Side-chain changes in a minibinder against Mycobacterium tuberculosis ribonuclease VapC15

Target sequence: MIVDTSVWIAYLSTSESLASRWLADRIAADSTVIVPEVVMMELLIGKTDEDTAALRRRLLQRFAIEPLAPVRDAEDAAAIHRRCRRGGDTVRSLIDCQVAAMALRIGVAVAHRDRDYEAIRTHCGLRTEPLF

Starting binder: SPLKLYNLLKQLAKVIGAENPDEKEVKRLLDEILAAAEAIAKEYKNSQTLYGKELYIIGKYVIKLIKKIAKNYHKKSKFSLVREVNIFVQILDP

Predicted structure:
């Protein structure tokens, strides 16, 4: 299962939430956690302190880091965005389209706390685990 | 050693997460983890390798974590404390 940036932010925050508990339980059960490289990028740019970024990098490298497929994932992400727009939903984050393209290509669901993925589920058939 | 620190942090997470935490064991583990983290920070303070620089950062942040837990143990939820400890367990996993 791909775990989106929104769930990682909840897990790394000081507050308790459904998303934070869900990810903590998944890690404790040694269940598969896939980290798209673009999610890793988002998590690292959220901190200007280099020490905290280094700790996040080391944490994320414990899991399956998944690169985008060259050309295919970019074309599919663009197609996802256009299809959602035609259906009445403008996806706010292009990174979410890239994550969705990867998920559809490798046949996995996306765990998230971001409404964009539910729009992509509606228009493109993405499997999701919403953790609001 | 990083392995000693890793094993002590695993023990701390387990003890804090128990239904009725043994507070004597918590105190012992906090003291031992602090000593192990201080030793790592001292050893790697001036390291020029990526690995040694990361261990220095880990040592410094574990010291901060242990001091935070010691101060706030009775004020914070078990989940919150266990999660913070387990983040470093993952970071140090061999």
């Amino acid at each position: 299962m791909i775990v989106d940036t929104s769930v990682w932010i909840a897990y790394l925050s000081t507050s308790e939430s459904l998303a934070s508990r869900w990810l903590a339980d998944r890690i404790a059960a040694d269940s598969t956690v896939i980290v798209p490289e673009v999610v890793m990028m988002e998590l690292l740019i959220g901190k200007t302190d280099e020490d905290t970024a280094a700790l996040r990098r080391r944490l994320l490298q414990r899991f399956a880091i998944e690169p985008l497929a060259p050309v295919r994932d970019a074309e599919d992400a663009a197609a996802i965005h256009r299809r959602c727009r035609r259906g009445g939903d403008t996806v706010r984050s292009l990174i979410d389209c890239q994550v969705a393209a990867m998920a559809l290509r490798i046949g996995v669901a996306v765990a998230h706390r971001d409404r964009d993925y539910e729009a992509i589920r509606t228009h493109c058939g993405l499997r999701t685990e919403p953790l609001f | 050693s990083p392995l000693k620190l890793y094993n002590l942090l695993k023990q701390l997470a387990k003890v804090i997460g128990a239904e009725n935490p043994d507070e004597k064991e918590v105190k012992r583990l906090l003291d031992e983890i602090l000593a192990a983290a201080e030793a790592i920070a001292k050893e790697y303070k001036n390291s020029q390798t990526l690995y040694g620089k990361e261990l220095y950062i880990i040592g410094k942040y574990v010291i901060k974590l242990i001091k935070k837990i010691a101060k706030n143990y009775h004020k914070k939820s078990k989940f919150s404390l266990v999660r913070e400890v387990n983040i470093f367990v993952q970071i140090l996993d061999p």

Binder helix 3 lies against target Asp51, Leu55, Arg57 and Arg58. Helix 4 runs from target Tyr11, Ser20, Arg21, Ala24 and the Thr14 to Glu16 loop across to target Ile27 and Leu59, and the binder's tail meets target Arg62. All structures and binding effects here are computed predictions, not measurements.

Each variant is compared with the parent sequence, the best design so far. Residues belong to the binder unless marked as the target's.

1. Q: Tyr61 hydrogen-bonds to target Asp49 and touches target Asp51 and Leu55, Phe88 rests on that same leucine, and Asp93 forms a salt bridge with target Arg62. Is the Tyr61His, Phe88Trp, Asp93Ser variant a stronger binder or a weaker one?
A: A weaker one, by prediction. His61 keeps only target Leu55, which Trp88 also touches, and Ser93 holds target Arg62 without a charge pair. Lost polar contacts or tryptophan's bulk could be responsible.

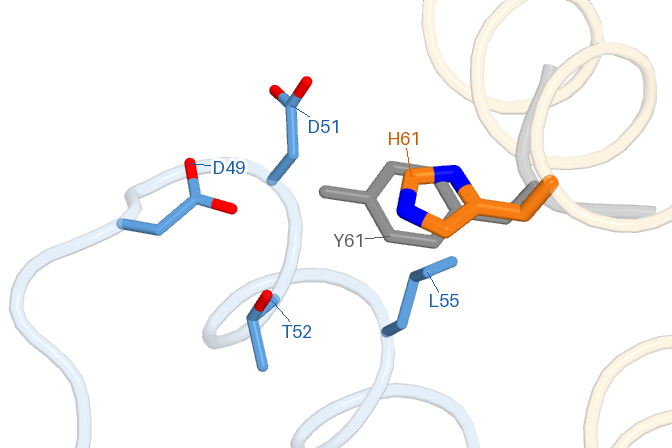
Tyr61His beside target Asp49, Asp51 and Leu55, with the old side chain gray, the new one orange and target residues blue. Each close-up shows one of several predicted models, with close polar atoms joined by dashes; the description keeps to bonds found in a majority of the models.

2. Q: Ala35 has no steady target contact, Phe79 covers target Glu16, Ser20, Arg21 and Ala24, and Phe88 meets target Leu55. How do Ala35Asp, Phe79His and Phe88Tyr look for binding?
A: Unremarkable, with predicted binding about unchanged. Asp35 makes no contact, Tyr88 keeps target Leu55, and His79 only grazes the target. A new salt bridge from Arg83 to target Glu16 may compensate.

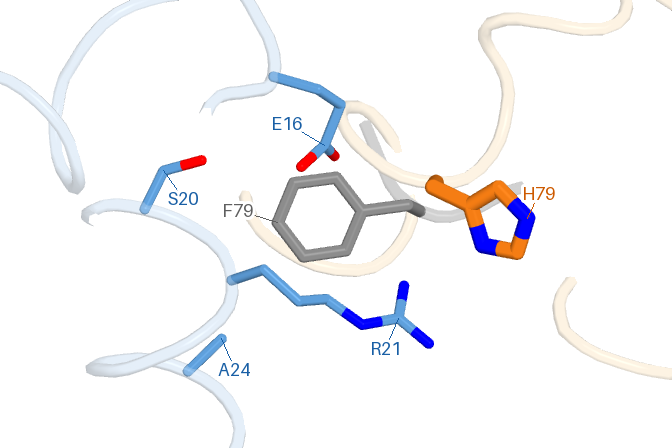
Phe79His beside target Glu16, Ser20, Arg21 and Ala24.

3. Q: Glu54 pairs with target Arg57 and Arg58, Tyr61 bonds to target Asp49, and Asp93 pairs with target Arg62. Are Glu54Asp, Tyr61His and Asp93Ser worth making?
A: Probably, yes. A large gain is predicted, and this becomes the parent sequence. Asp54 keeps both salt bridges and also presses against target Arg58, while His61 and Ser93 hydrogen-bond to target Asp51 and Arg62 respectively. Variant 1 shared the latter two mutations, so the difference points to the shorter acid at 54, the retained Phe88, or both.

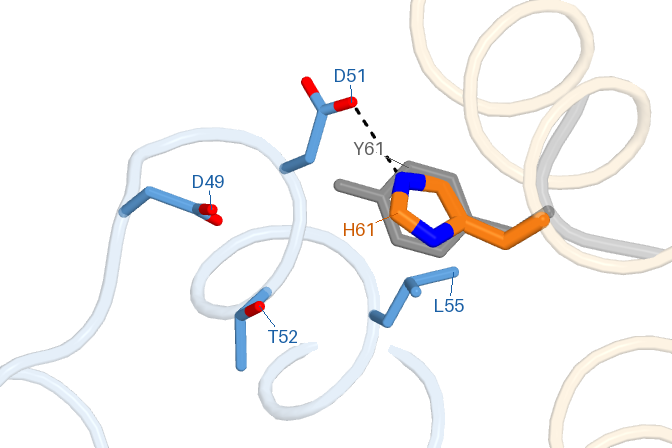
Tyr61His beside target Asp49, Asp51, Thr52 and Leu55.

4. Q: Ser77 hydrogen-bonds to target Glu16, Ile91 nestles among target Leu55, Arg58 and Leu59, and Ser93 bonds to target Arg62. Do Ser77Tyr, Ile91Trp and Ser93Tyr give a stronger binder or a weaker one?
A: A far weaker one is predicted. The binder cannot be placed reliably, so its contacts are unknown. Crowding by three large rings is plausible, perhaps especially at 91.

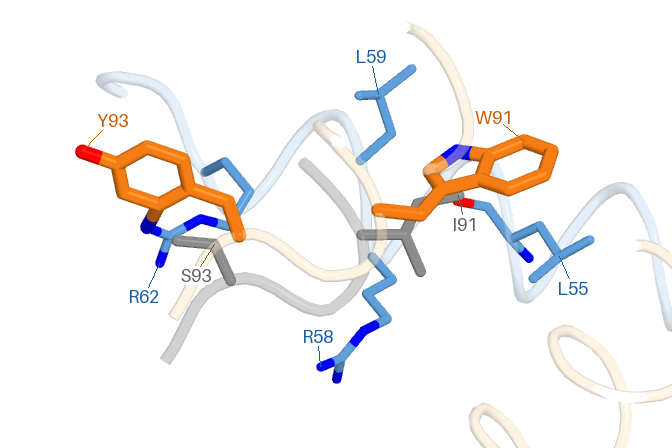
Ile91Trp and Ser93Tyr beside target Leu55, Arg58, Leu59 and Arg62.

5. Q: His61 bonds to target Asp51, Arg83 bonds to target Ser20 and the backbone of target Tyr11, Ser13 and Ser15, and Pro94 grazes target Arg62. How do His61Lys, Arg83Phe and Pro94Asp look?
A: Poor; modelled binding deteriorates sharply. Lys61 pairs with target Asp49, and Phe83 touches target Thr14 and Ser20 without hydrogen bonds. Asp94 pairs with target Arg58 and Arg62, while Asp54 loses its bridge to the former. The new charge pairs apparently cannot replace the lost bonds.

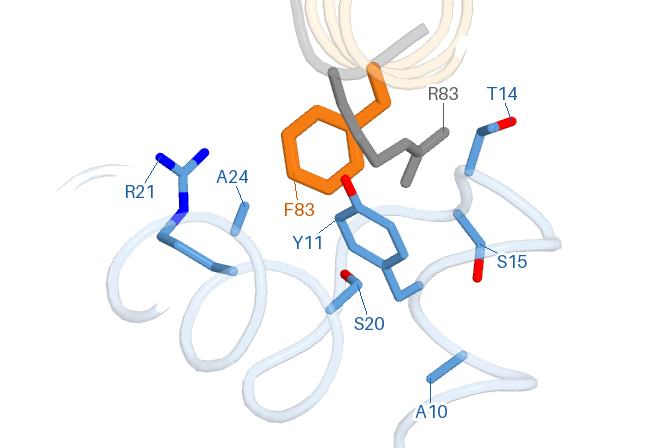
Arg83Phe beside target Tyr11, Thr14, Ser15 and Ser20.

6. Q: Ile58 leans on target Arg58, Phe79 covers the patch around target Ser20, and Arg83 bonds to the target backbone. Are Ile58Val, Phe79His and Arg83Ile worthwhile?
A: Not for binding; little change is expected. Val58 and His79 make less contact, but Ile83 lies against target Tyr11, Thr14 and Ala24, and Ser80 and Glu84 reach target Thr14. Nonpolar packing may substitute for arginine's hydrogen bonds.

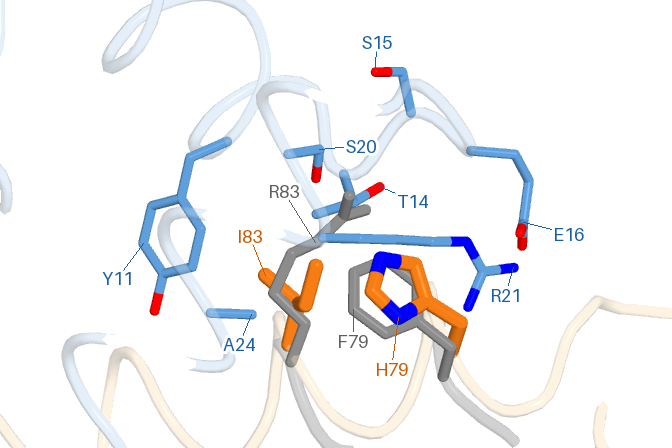
Arg83Ile and Phe79His beside target Tyr11, Thr14, Glu16 and Arg21.

7. Q: Ile58 contacts target Arg58, Ser80 skims target Thr14 and Glu16, and Phe88 contacts target Leu55. Is the Ile58Gln, Ser80Leu, Phe88Met variant stronger or weaker?
A: Weaker, by prediction. Leu80 reaches target Ser15 and Glu16, but Gln58 and Met88 make only glancing contact. His61 leaves target Asp51 and Asp54 loses its bridge to target Arg58, suggesting a loosened helix 3.

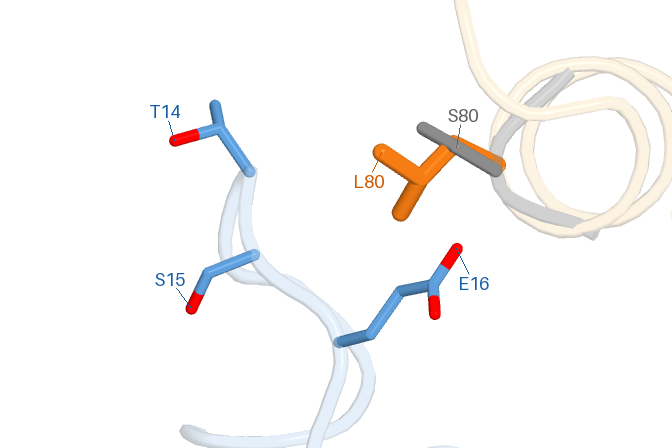
Ser80Leu beside target Thr14, Ser15 and Glu16.

8. Q: Leu50 grazes target Arg57, while Ile57 and His61 both sit against target Asp51 and Leu55. How do Leu50Trp, Ile57Lys and His61Trp look?
A: Poor, with a large predicted loss. Trp50 hardly engages, Trp61 covers target Asp51, Ala54 and Leu55, and Lys57 finds no steady partner. Salt bridges from Asp54 to target Arg57 and Lys60 to target Asp51 disappear. A charge replacing nonpolar packing, together with added bulk, may unseat helix 3.

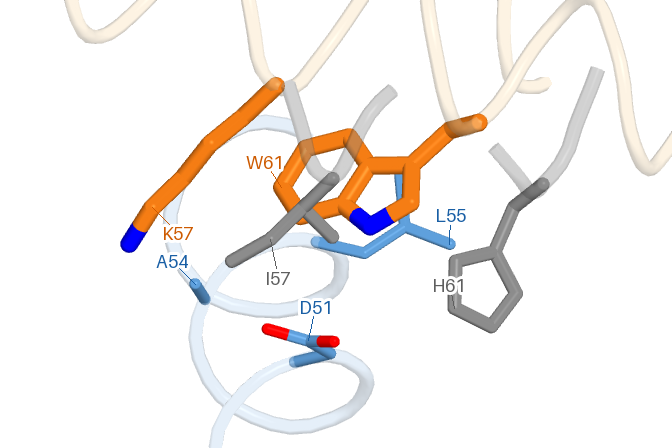
His61Trp and Ile57Lys beside target Asp51, Ala54 and Leu55.

9. Q: Leu50 skims target Arg57, and Arg83 touches target Tyr11 while bonding to the nearby target backbone. Are Leu50Glu and Arg83Val worth making?
A: Probably, yes. A gain is predicted, and both enter the parent sequence. Glu50 remains peripheral. Val83 fits against target Tyr11 and Thr14, Ser80 bonds to target Thr14, and Phe79 reaches target Ser15, though Ser77 loses its bond to target Glu16. Compact valine may let helix 4 settle against the loop.

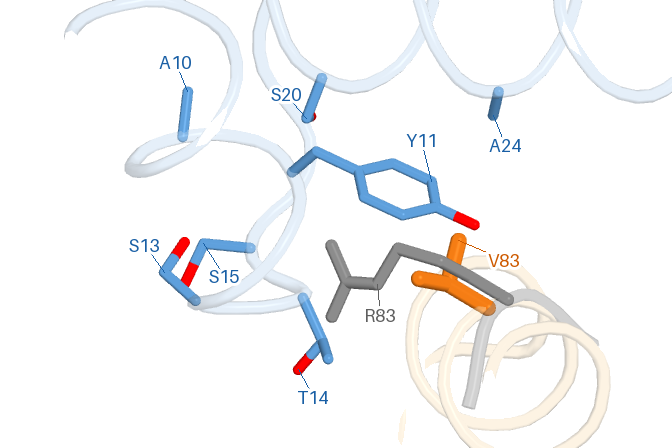
Arg83Val beside target Tyr11, Ser13, Thr14 and Ser15.

10. Q: His61 bonds to target Asp51, and Gln90 lies on target Ile27 and Leu59. Do His61Tyr and Gln90Leu strengthen or weaken binding?
A: Neither; predicted binding is about equivalent. Tyr61 bonds to target Asp49 instead, and Leu90 adds target Phe63. Lost hydrogen bonds to target Arg58 and Arg62 may offset the extra packing.

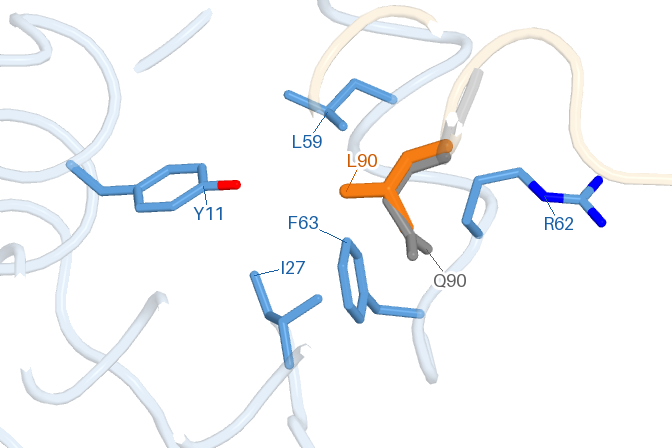
Gln90Leu beside target Ile27, Leu59, Arg62 and Phe63.

11. Q: Lys14 has no steady target contact, and Glu50 hardly reaches target Arg57. How do Lys14Ala and Glu50Leu look?
A: Unremarkable, with computed binding much the same. Ala14 and Leu50 are similarly uninvolved. Restoring leucine seems to cost little, suggesting that Arg83Val supplies most of the gain in variant 9.

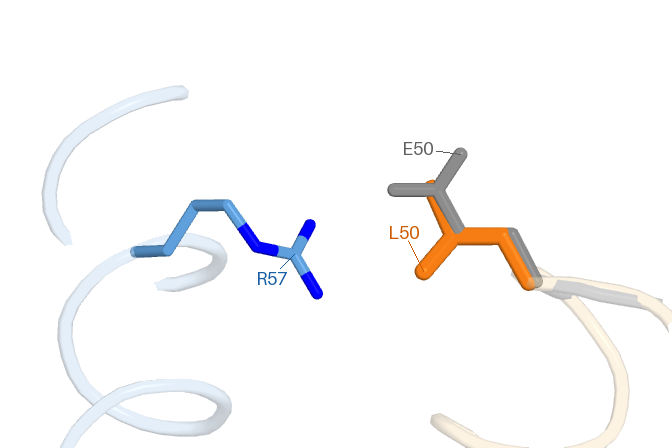
Glu50Leu beside target Arg57.

12. Q: Val26 lies outside the interface, Ile58 contacts target Arg58, and Glu84 contacts target Thr14. Are Val26Ile, Ile58Val and Glu84Gln worthwhile?
A: Not for binding; no real change is expected. Ile26 makes no contact, Val58 only brushes target Leu55, and Gln84 keeps target Thr14. Both the packing at 58 and the charge at 84 appear dispensable.

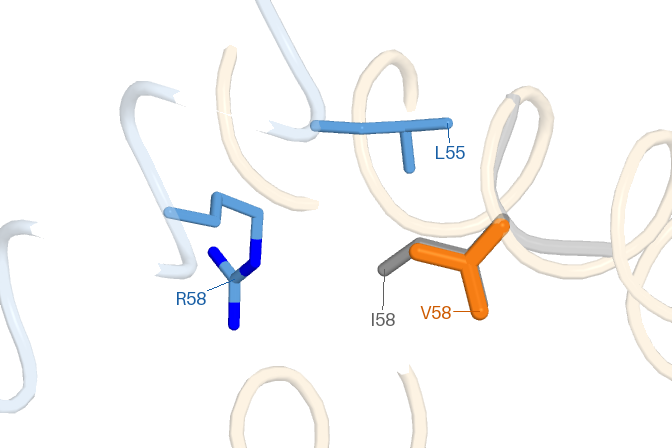
Ile58Val beside target Leu55 and Arg58.

13. Q: Phe79 spans target Ser15, Glu16, Ser20, Arg21 and Ala24, and Ser93 hydrogen-bonds to target Arg62. Is the Phe79Leu, Ser93Trp variant stronger or weaker?
A: It is predicted to be weaker. Leu79 retains only target Glu16 and Arg21, and Trp93 rests on target Arg62 without hydrogen bonds. Either could matter, though variants with His79 tolerate reduced coverage, which casts some suspicion on the tryptophan.

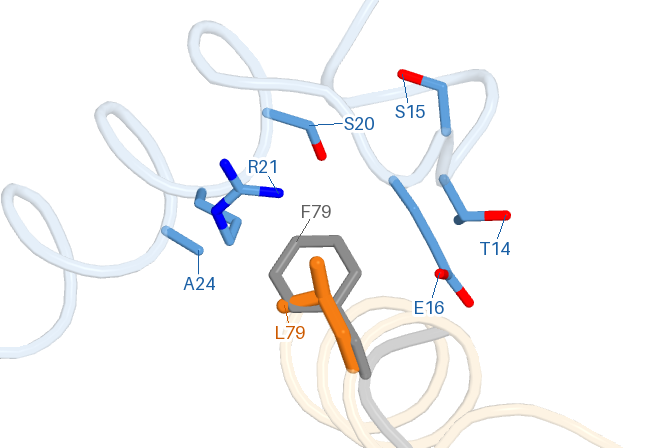
Phe79Leu beside target Glu16, Ser20, Arg21 and Ala24.

14. Q: The binder's Lys14, Val15 and Leu55 have no lasting target contacts. How do Lys14Ala, Val15Ala and Leu55Met look?
A: Unremarkable; modelled binding holds steady. Both alanines in helix 1 stay clear of the target. Met55 grazes target Arg58 while Asp54 and Ile58 stop packing against it, apparently at little net cost.

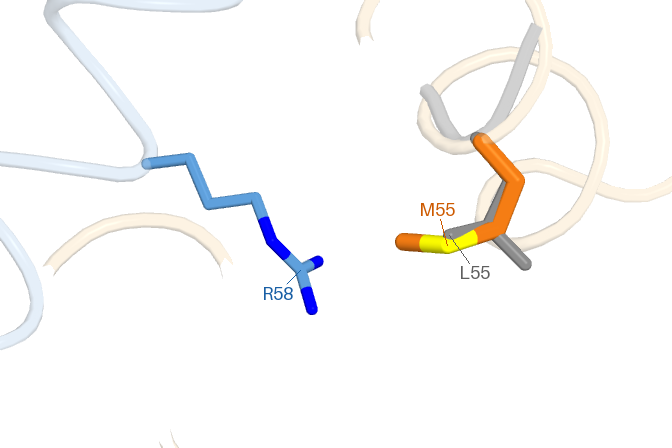
Binder Leu55Met beside target Arg58.

15. Q: The binder's Leu81, in helix 4, lacks a steady target partner, like its Lys14 and Leu55. Are Lys14Ala, Leu55Met and Leu81Lys worth making?
A: Not for binding, which is expected to stay level. Ala14 and Lys81 make no contact, and Met55 again skims target Arg58. These positions probably lie too far from the interface to matter much.

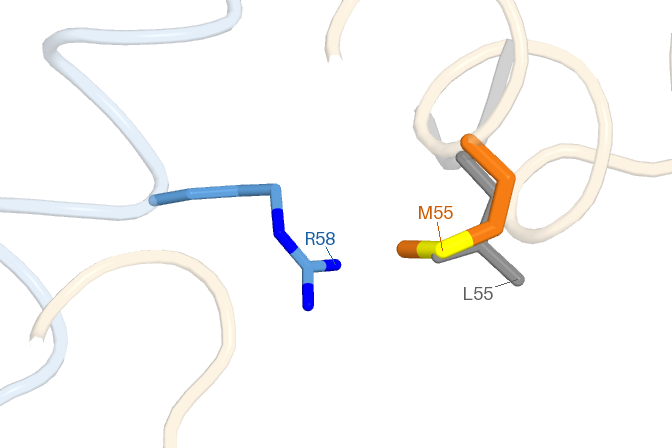
Binder Leu55Met beside target Arg58.

16. Q: Ile58 touches target Arg58, His61 bonds to target Asp51, and Glu84 touches target Thr14. Do Ile58Tyr, His61Met and Glu84Ser make a stronger binder or a weaker one?
A: Neither, by prediction. Tyr58 keeps target Arg58, Met61 lies on target Asp51 and Leu55 without a hydrogen bond, and Ser84 nearly loses contact. Asp54 loses both salt bridges, so the contacts do not readily explain the even result.

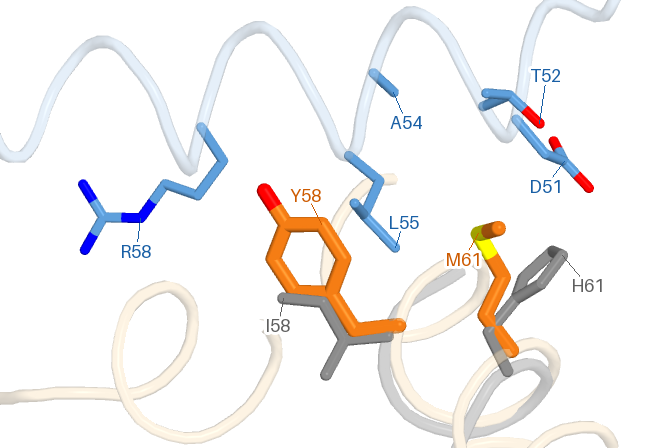
His61Met and Ile58Tyr beside target Asp51, Leu55 and Arg58.

17. Q: Glu50 grazes target Arg57, while the binder's Leu55 and loop residue Lys76 have no steady target contact. How do Glu50Leu, Leu55Met and Lys76Met look?
A: Mildly promising: predicted binding improves slightly, and all three enter the parent sequence. Leu50 and Met55 only brush target Arg57 and Arg58 respectively, and Met76 makes no contact. Ser80 shifts its bond to the backbone of target Thr14, and Ser93 leans on target Arg62. Both shifts also occur in neutral variants, leaving the gain unexplained.

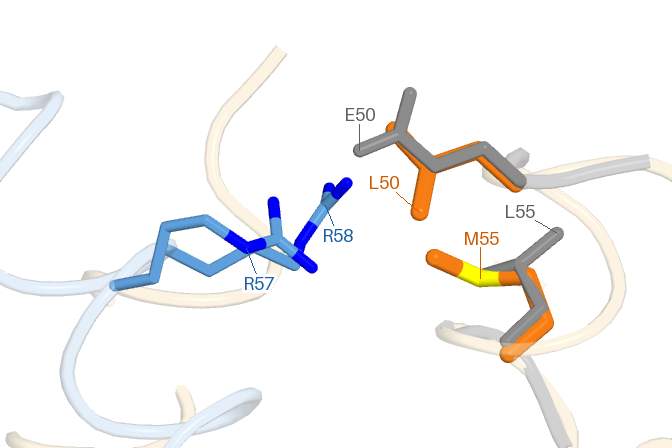
Glu50Leu and Leu55Met beside target Arg57 and Arg58.

18. Q: His61 bonds to target Asp51, Phe79 covers the target's Thr14 to Glu16 loop and adjoining helix, and Pro94 skims target Arg62. Are His61Met, Phe79Gln and Pro94Asp worthwhile?
A: Probably not; binding is predicted to fall steeply. Met61 keeps only target Leu55, Gln79 holds only target Arg21, and the Asp94 backbone bonds to target Arg62 as Ser93 lets go. Since variant 16 tolerates Met61, the lost ring at 79 or the altered tail is the likelier cause.

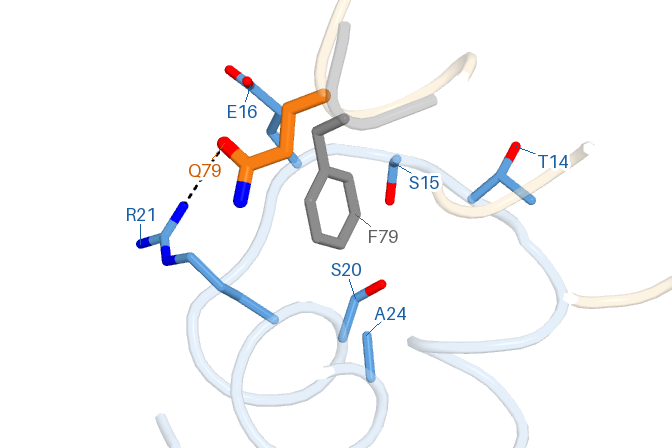
Phe79Gln beside target Thr14, Glu16, Ser20 and Arg21.

The best design overall is variant 17, predicted to bind far better than the start. It carries Glu54Asp, Leu55Met, Tyr61His, Lys76Met, Arg83Val and Asp93Ser.

Final binder: SPLKLYNLLKQLAKVIGAENPDEKEVKRLLDEILAAAEAIAKEYKNSQTLYGKDMYIIGKHVIKLIKKIAKNYHKMSKFSLVVEVNIFVQILSP

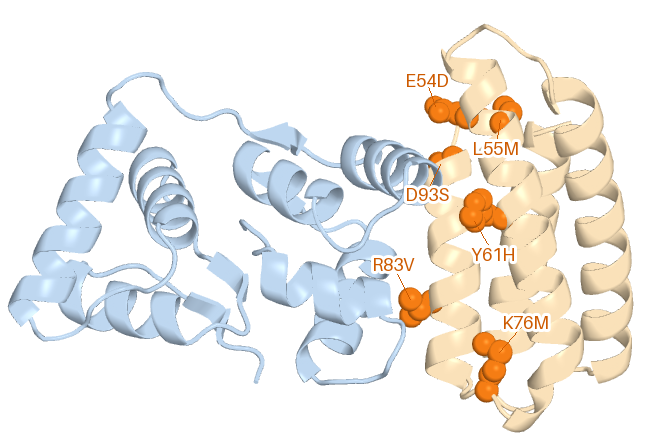
The final complex, with the target pale blue, the binder pale orange and side chains that differ from the start as orange spheres.

On helix 3, the predictions favor a short acid at 54 facing target Arg57 and Arg58, nonpolar Ile57 against target Leu55, and Lys60 and His61 beside target Asp51. Tyrosine and methionine can also be tolerated at 61.

On helix 4, they favor a ring at 79, with phenylalanine giving the broadest contact, and a small hydrogen-bonding Ser80 and compact Val83 near target Thr14. Ile87 covers target Tyr11, Phe88 and Ile91 cover target Leu55, and glutamine or leucine at 90 meets target Ile27 and Leu59. In the tail, small polar Ser93 suits target Arg62.

The predictions disfavor variants carrying large rings at 91 or 93, tryptophan or methionine at 88, lysine at 57, lysine or tryptophan at 61, leucine or glutamine at 79, leucine at 80, or aspartate at 94. Each of these comes with other mutations, so its individual cost remains uncertain.